# Side-chain choices in a minibinder against a clostridial rhodanese domain

The target is a rhodanese domain-containing protein from Clostridium, and the sequence used here may represent one domain of it.

Target sequence: MFIKFDDINNRKLIDVRTKSEFLDMNMTKYNIPVINEEQHLRIKRFYPLAIFIIVKSIIKNREGIKELLIEVSNNKSEEVIIACSRGRLRSPITYIYARLIGIKCRILWGGLKKRYLLKKGIR

The binder is a helical miniprotein of 86 residues.

Starting sequence: SYFAPTLKLFIFLASSKAEKLKVIKRMKSRGNPKQKKLFDKVEKRLKKAKPKDAAETVFDTIDEFPKKYENTQEAVDALKHINNLL

Computed backbone of the complex, before any changes:
């Protein structure tokens, strides 16, 4: 289910963070936002809603998300790595959806934030 | 773990309007007074909704609940109730 950054090899990394998070910092060219900035703020203000908000958003936008997941996975033939900021909410929930629609995938352990901090030498 | 609650939500969202109504009626019957009021509203709106709008109707109605209350514990309890009965 989870995979460390150093073990990704040639597999494509998909950033499921918001567009604004992706534009501010990215480690891949692939961004498939599963929630928008407003929804992200709602989760920060009321964390117990997180699963509900993310699942609702994925289902509402499922046609676009599915199309992009199929494209990046080369018509479901290649395993992809799904990542969010910390790997705790958005990427595991997106992983479940991706597996339900037949995408071979794993979740980036520690998310993009851990890798970004290591790259900058912050601890 | 949130894996099982997440999977149950995805399955519920994919279910028919008739199955959604059965689940919402069960949540209402087993809820506390505030949960009964919430799920009664969900049931009434869901009955009027077209099948294609059923999932959105359920989620949007439940989403109003946290926005209305300053104390979010009631919203947390309602979401736990949903998770336990799915």
């Amino acid at each position: 289910m989870f995979i460390k950054f150093d073990d990704i090899n040639n597999r494509k990394l998909i950033d499921v963070r918001t567009k604004s998070e992706f534009l501010d910092m990215n480690m891949t060219k692939y961004n498939i936002p599963v929630i928008n900035e407003e929804q992200h703020l709602r989760i920060k203000r009321f964390y117990p809603l997180a699963i509900f908000i993310i699942v609702k958003s994925i289902i509402k936008n499922r046609e676009g998300i599915k199309e992009l997941l199929i494209e990046v996975s080369n018509n479901k033939s290649e395993e992809v790595i799904i990542a969010c900021s910390r790997g705790r909410l958005r990427s595991p929930i997106t992983y479940i959806y991706a597996r339900l629609i037949g995408i071979k995938c794993r979740i980036l352990w520690g998310g993009l934030k851990k890798r970004y901090l290591l790259k900058k030498g912050i601890r | 773990s949130y894996f099982a609650p997440t999977l149950k939500l995805f399955i519920f969202l994919a279910s028919s309007k008739a199955e959604k109504l059965k689940v919402i009626k069960r949540m209402k019957s087993r809820g506390n007074p505030k949960q009964k009021k919430l799920f009664d509203k969900v049931e009434k709106r869901l009955k009027k909704a077209k099948p294609k709008d059923a999932a959105e109707t359920v989620f949007d109605t439940i989403d109003e609940f946290p926005k209305k209350y300053e104390n979010t514990q009631e919203a947390v309890d309602a979401l736990k109730h949903i998770n336990n009965l799915l």

The site is largely helical. Target residues V55, I58, I59, I93, I96, Y97 and L100 form a hydrophobic patch opposite binder helix 1. Binder helices 4 and 5 meet a second nonpolar stretch, target F46, P48, L49 and F52, bordered by the target's basic R42, R45, K56 and K60.

All structures and changes in binding described here come from computation, not measurement. Each round makes one edit to the binder and is compared with the best design so far.

## Helices 1 and 4 and the binder loop

Round 1 makes E56->W in helix 4, where the glutamate has no consistent contact with the target. The edit is predicted to impair binding and is dropped. The tryptophan lies against target K56 and K60, and binder F3 reaches target M1. The added contact probably fails to make up for removing a negative charge near these lysines.

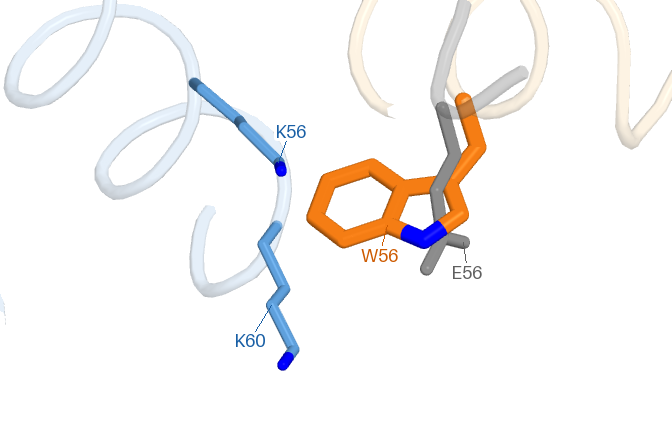
E56->W beside target K56 and K60, with the old side chain in gray, the new one in orange and target residues in blue. In every panel, a dashed line is a polar contact in that particular model; a bond that most other predictions lack is treated as absent in the text.

Round 2 makes F10->E in helix 1. The phenylalanine touches target V55, I58, I59, I93, I96, Y97 and L100. Predicted affinity decreases sharply, and the variant cannot be placed reliably on the target. A likely reason is that a carboxylate must shed its water to enter this nonpolar patch and finds no charged partner there.

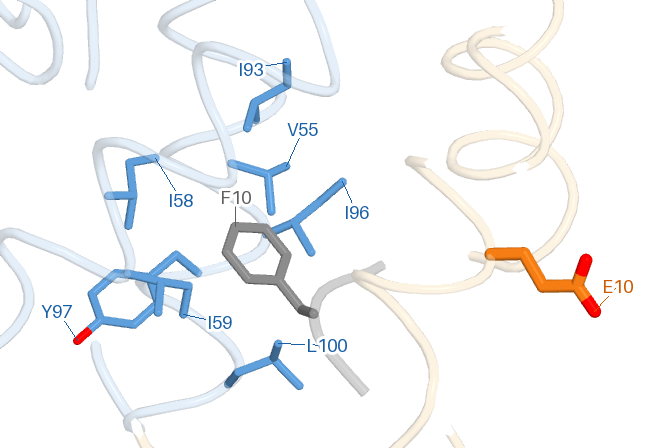
F10->E, with the variant laid onto the earlier design's pose, among target V55, I58, I59, I93, I96, Y97 and L100.

Round 3 makes F3->D, replacing a helix 1 ring that rests on target I96. This is predicted to diminish binding greatly, and no dependable binding arrangement emerges. Aspartate is short and charged, so it presumably cannot cover the isoleucine as the ring does.

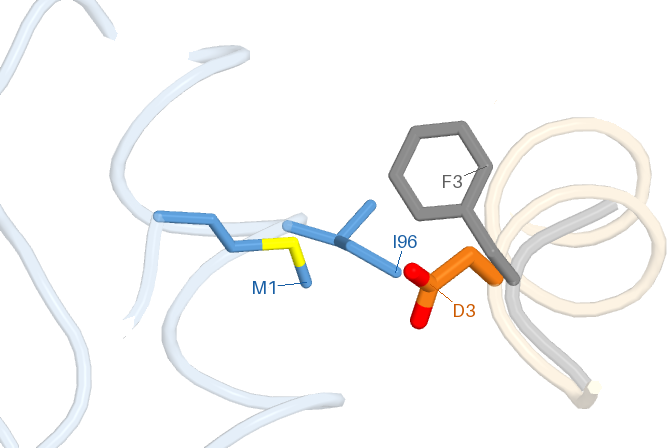
F3->D near target M1 and I96.

Round 4 makes T72->I in the binder loop between helices 4 and 5, where the threonine only grazes target F46. Predicted affinity decreases. The isoleucine makes fuller contact with that ring, and binder K67 is no longer close to the like charge of target R42. Both changes look favorable, so the contacts do not explain the result.

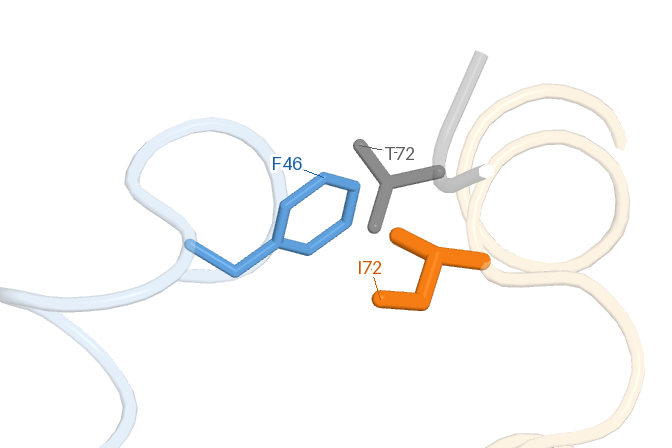
T72->I beside target F46.

Round 5 makes F59->Y in helix 4, adding a hydroxyl to a ring that lies against target F52 and K56. Predicted binding is essentially unchanged, and the phenylalanine stays. Tyrosine keeps the same partners, while binder F3 gains contact with target M1. The shared aromatic ring appears to do the work in both versions.

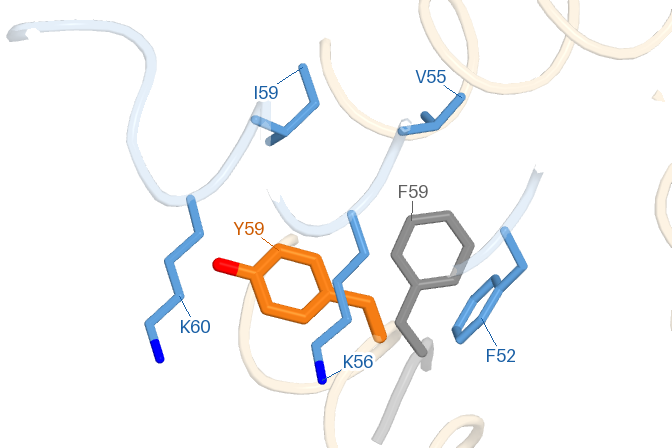
F59->Y among target F52, V55, K56, I59 and K60.

Round 6 makes F3->Y, again changing the residue that covers target I96. Predicted affinity holds steady, and the edit is not kept. Tyrosine still covers the isoleucine. Set beside the aspartate result, this suggests that the position tolerates a polar group provided the ring remains.

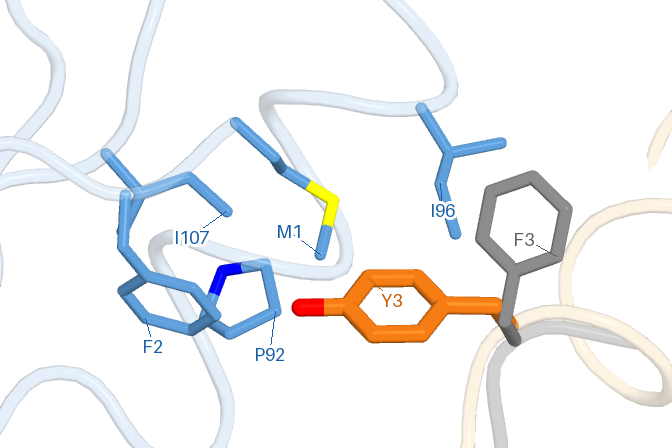
F3->Y with target M1, F2, P92, I96 and I107.

Round 7 makes T6->I in helix 1, where the threonine sits against target I93 and I96. The edit is predicted to impair binding, so the starting sequence remains the best design so far. The variant's placement is too uncertain for contacts to be assigned. Isoleucine may be too large for the space, even though its chemistry matches these neighbors.

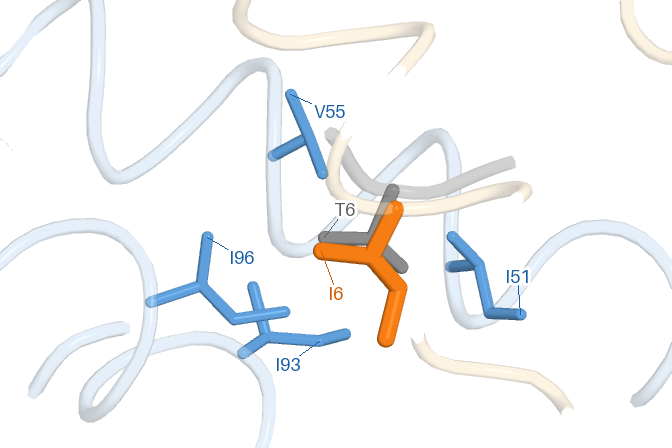
T6->I among target I51, V55, I93 and I96.

## The binder loop and the start of helix 1

Round 8 makes N71->G, removing a loop side chain that has no lasting contact with the target. This is predicted to improve binding, and the edit is carried forward. Glycine itself only brushes target F46, but neighboring binder E70 now forms a salt bridge with target R42 and touches target L49. The benefit may therefore be indirect, with the altered loop presenting the glutamate more favorably.

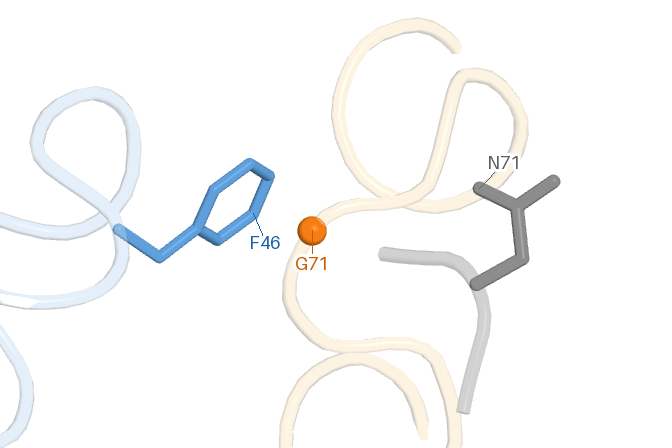
N71->G near target F46, with the old binder laid onto the new pose.

Round 9 makes Y2->M. The tyrosine contacts target I51, L89, P92 and I93 and forms a hydrogen bond to the backbone of target R88. Predicted affinity increases, and M2 joins G71 in the best design so far. Methionine retains only target P92 and I93, so the contacts alone do not account for the gain. Perhaps its flexible chain fits more easily than a rigid ring.

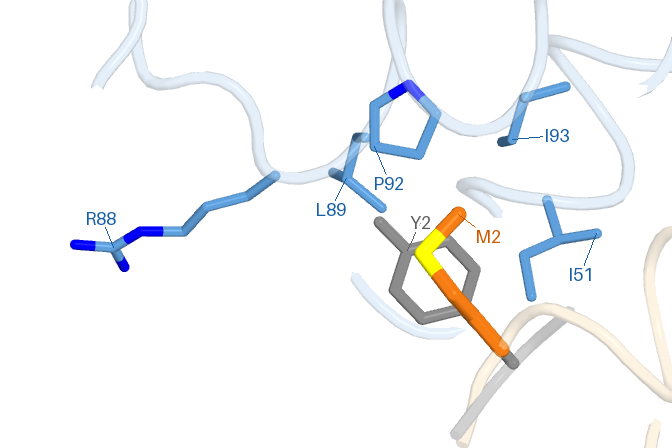
Y2->M among target I51, R88, L89, P92 and I93.

Round 10 makes E70->P in the loop. At this stage the glutamate forms salt bridges with target R42 and R45 and leans on target F46 and L49. The edit is predicted to impair binding severely. Proline makes no persistent contact, and helix 5 is affected too: binder A75 loses target F46, while binder L79 trades target P48 for target F52. Lost charge pairing and a constrained backbone could both contribute.

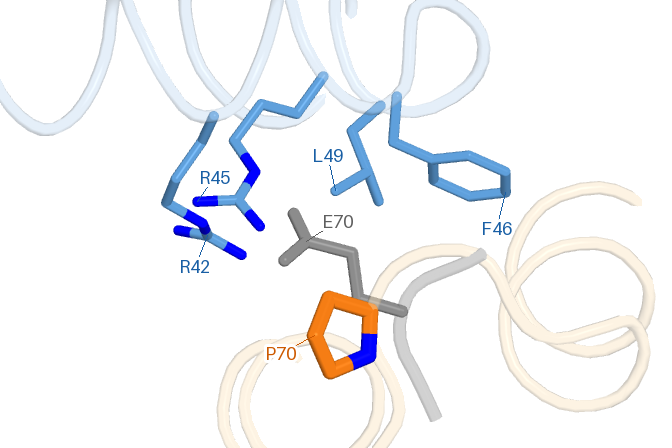
E70->P with target R42, R45, F46 and L49.

Round 11 makes G71->Y, at the glycine that skims target F46. Predicted affinity decreases steeply. The tyrosine does settle against that ring, but binder I62 and D63 lose contact with target F52. Binder L9 shifts from target V55 to target F52, which binder L79 also reaches. Accommodating a bulky ring in the loop seems to disturb packing well beyond it.

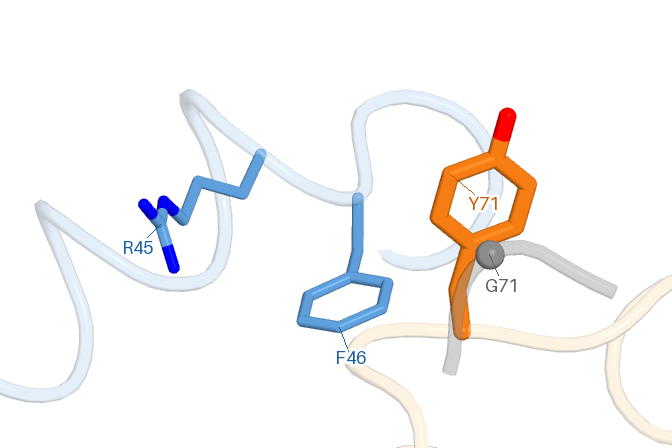
G71->Y beside target R45 and F46.

Round 12 makes F3->S. In the best design so far, this phenylalanine touches target M1, P92, Y95 and I96. The change is predicted to diminish binding markedly. Serine makes only glancing contact with target I51, and binder L7 loses target L100, although binder M2 picks up target I96. As with aspartate, a small polar side chain probably leaves too much nonpolar surface uncovered.

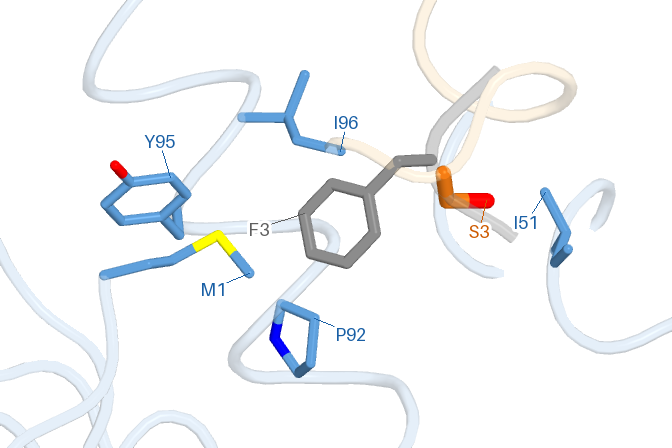
F3->S with target M1, I51, P92, Y95 and I96.

## The end of helix 4 and the middle of helix 1

Round 13 makes K67->N in helix 4. The lysine lies against target R42, bringing positive charges together. Predicted binding stays about level, and the lysine is retained. Asparagine replaces the apparent repulsion with a hydrogen bond to the same arginine. Water may weaken both interactions enough that the exchange matters little.

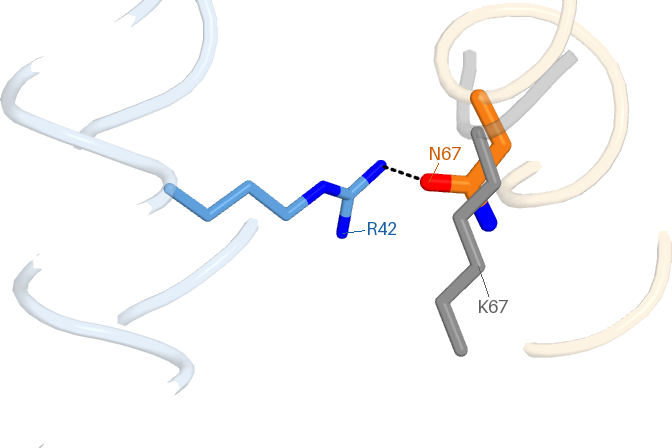
K67->N beside target R42.

Round 14 makes F10->V, at the ring that spans the hydrophobic patch from target V55 to L100. Predicted affinity decreases greatly, and the model gives no trustworthy placement of the binder. Valine is nonpolar but much shorter, which suggests that this position needs reach as well as hydrophobicity.

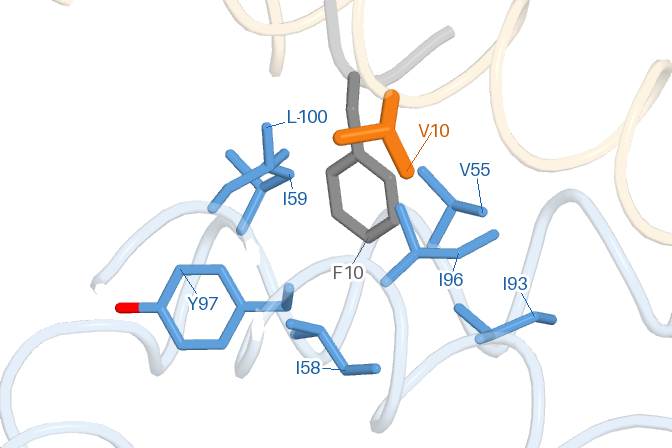
F10->V among target V55, I58, I59, I93, I96, Y97 and L100.

Round 15 makes P66->L in helix 4, where the proline touches target L49. This is predicted to boost binding strongly, and L66 is carried forward with M2 and G71. Leucine keeps the old contact and extends to target F52, which binder L79 now meets as well. Fuller hydrophobic packing is a likely cause. Leucine also restores the backbone NH that proline lacks, which may steady the helix.

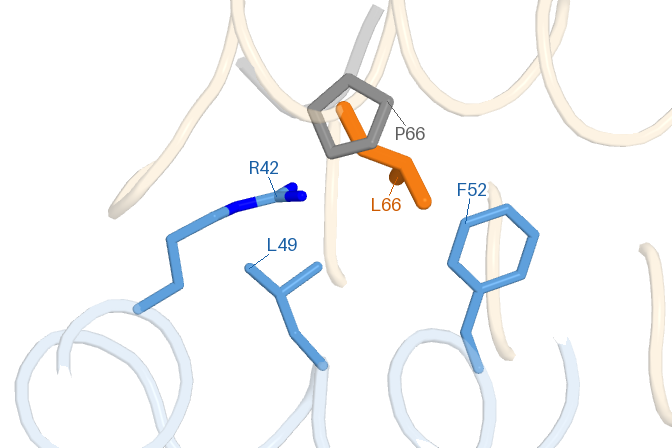
P66->L with target R42, L49 and F52.

Round 16 makes I11->R at a helix 1 position with no regular partner on the target. Predicted affinity is much the same, and the isoleucine stays. Arginine finds no partner either. The side chain probably points away from the interface, where even a new charge has little influence.

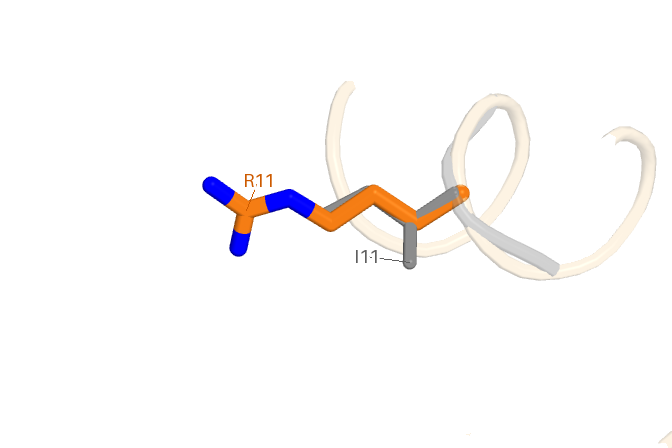
I11->R, with no target residue close enough to be drawn.

## Around target F46 and the hydrophobic patch

Round 17 makes G71->D, where the glycine still lies at the edge of target F46. There is no appreciable change in predicted binding, and glycine is kept. Aspartate rests on that ring, while binder E70 loses its salt bridge to target R42 and binder F3 loses target Y95. These changes may offset one another. Glycine thus seems dispensable in this design, though size alone cannot explain why aspartate matches it when the similar asparagine falls short in round 8.

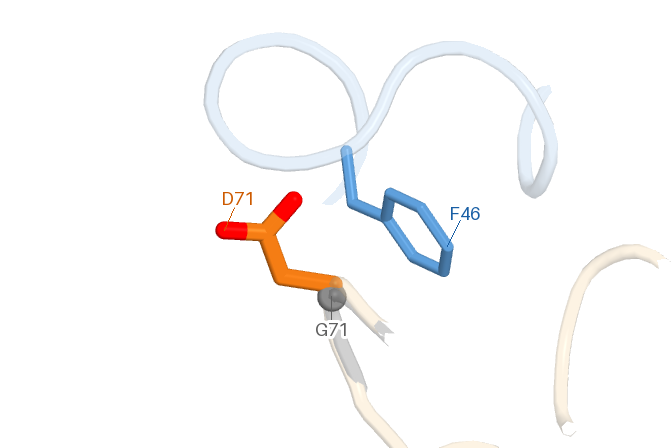
G71->D beside target F46.

Round 18 makes L79->K in helix 5, where the leucine nestles among target P48, L49 and F52. The edit is predicted to impair binding substantially, and the binder adopts a different pose. Lysine forms a hydrogen bond to the backbone of target R45 and touches target F46. Its charged tip is presumably too costly to bury in the space the leucine fills.

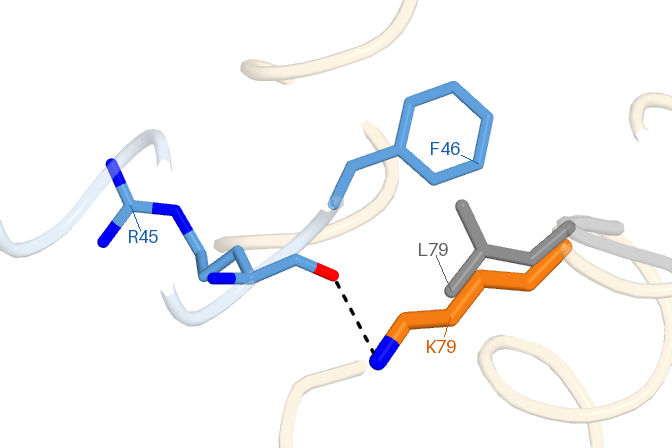
L79->K near target R45 and F46, with the old binder laid onto the new pose.

Round 19 makes F10->I, with the phenylalanine still contacting target V55, I58, I59, I93, I96, Y97 and L100. Predicted affinity decreases, and the edit is dropped. Isoleucine reaches only target L100. Together with glutamate and valine, it suggests that neither a charged chain nor a smaller branched one can stand in for the broad ring.

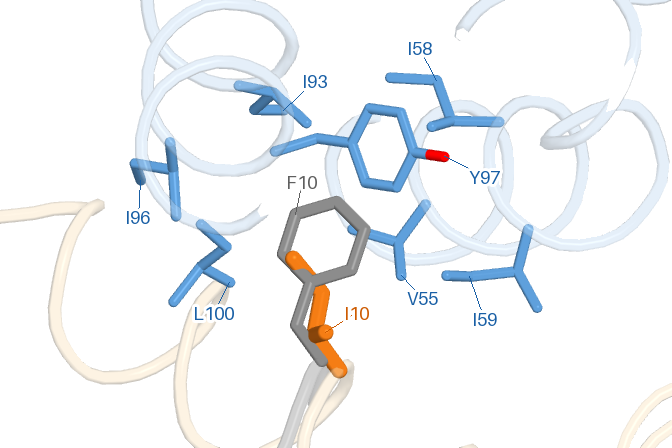
F10->I among target V55, I58, I59, I93, I96, Y97 and L100.

## The whole interface

The best design of the series carries Y2->M/P66->L/N71->G. Its predicted binding is far better than that of the starting design, and its interface is modelled with confidence.

Final sequence: SMFAPTLKLFIFLASSKAEKLKVIKRMKSRGNPKQKKLFDKVEKRLKKAKPKDAAETVFDTIDEFLKKYEGTQEAVDALKHINNLL

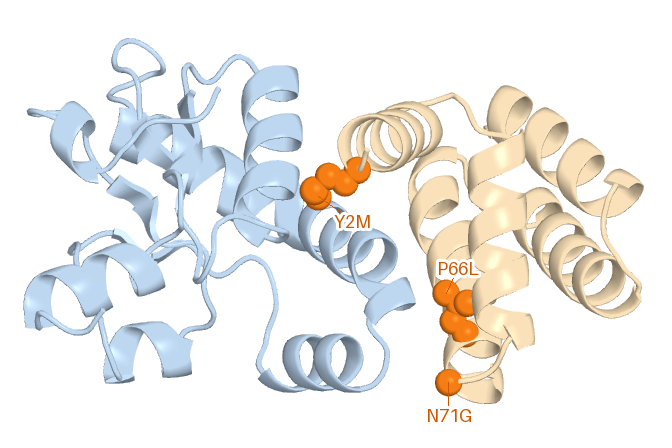
The whole final complex, with the target in pale blue, the binder in pale orange and side chains that differ from the start as orange spheres.

On binder helix 1, the predictions favor aromatic side chains over the hydrophobic patch: phenylalanine at position 10, and phenylalanine or tyrosine at position 3 against target I96. Smaller or charged replacements are disfavored at both. Extra bulk is not a general remedy, since methionine is preferred to tyrosine at binder position 2, and threonine to isoleucine at position 6.

Over target L49 and F52, the predictions favor leucine at binder positions 66 and 79, with either phenylalanine or tyrosine at position 59. Along the basic border they favor keeping binder E70 opposite target R42 and R45, and binder E56 near target K56 and K60. Glycine or aspartate suits binder position 71, while positions 11 and 67 tolerate the replacements tried.

The binder residues that the predictions advise against are a charge at position 3, 10 or 79, proline at 66 or 70, and bulkier side chains at 56, 71 or 72, even where these add contact with the target.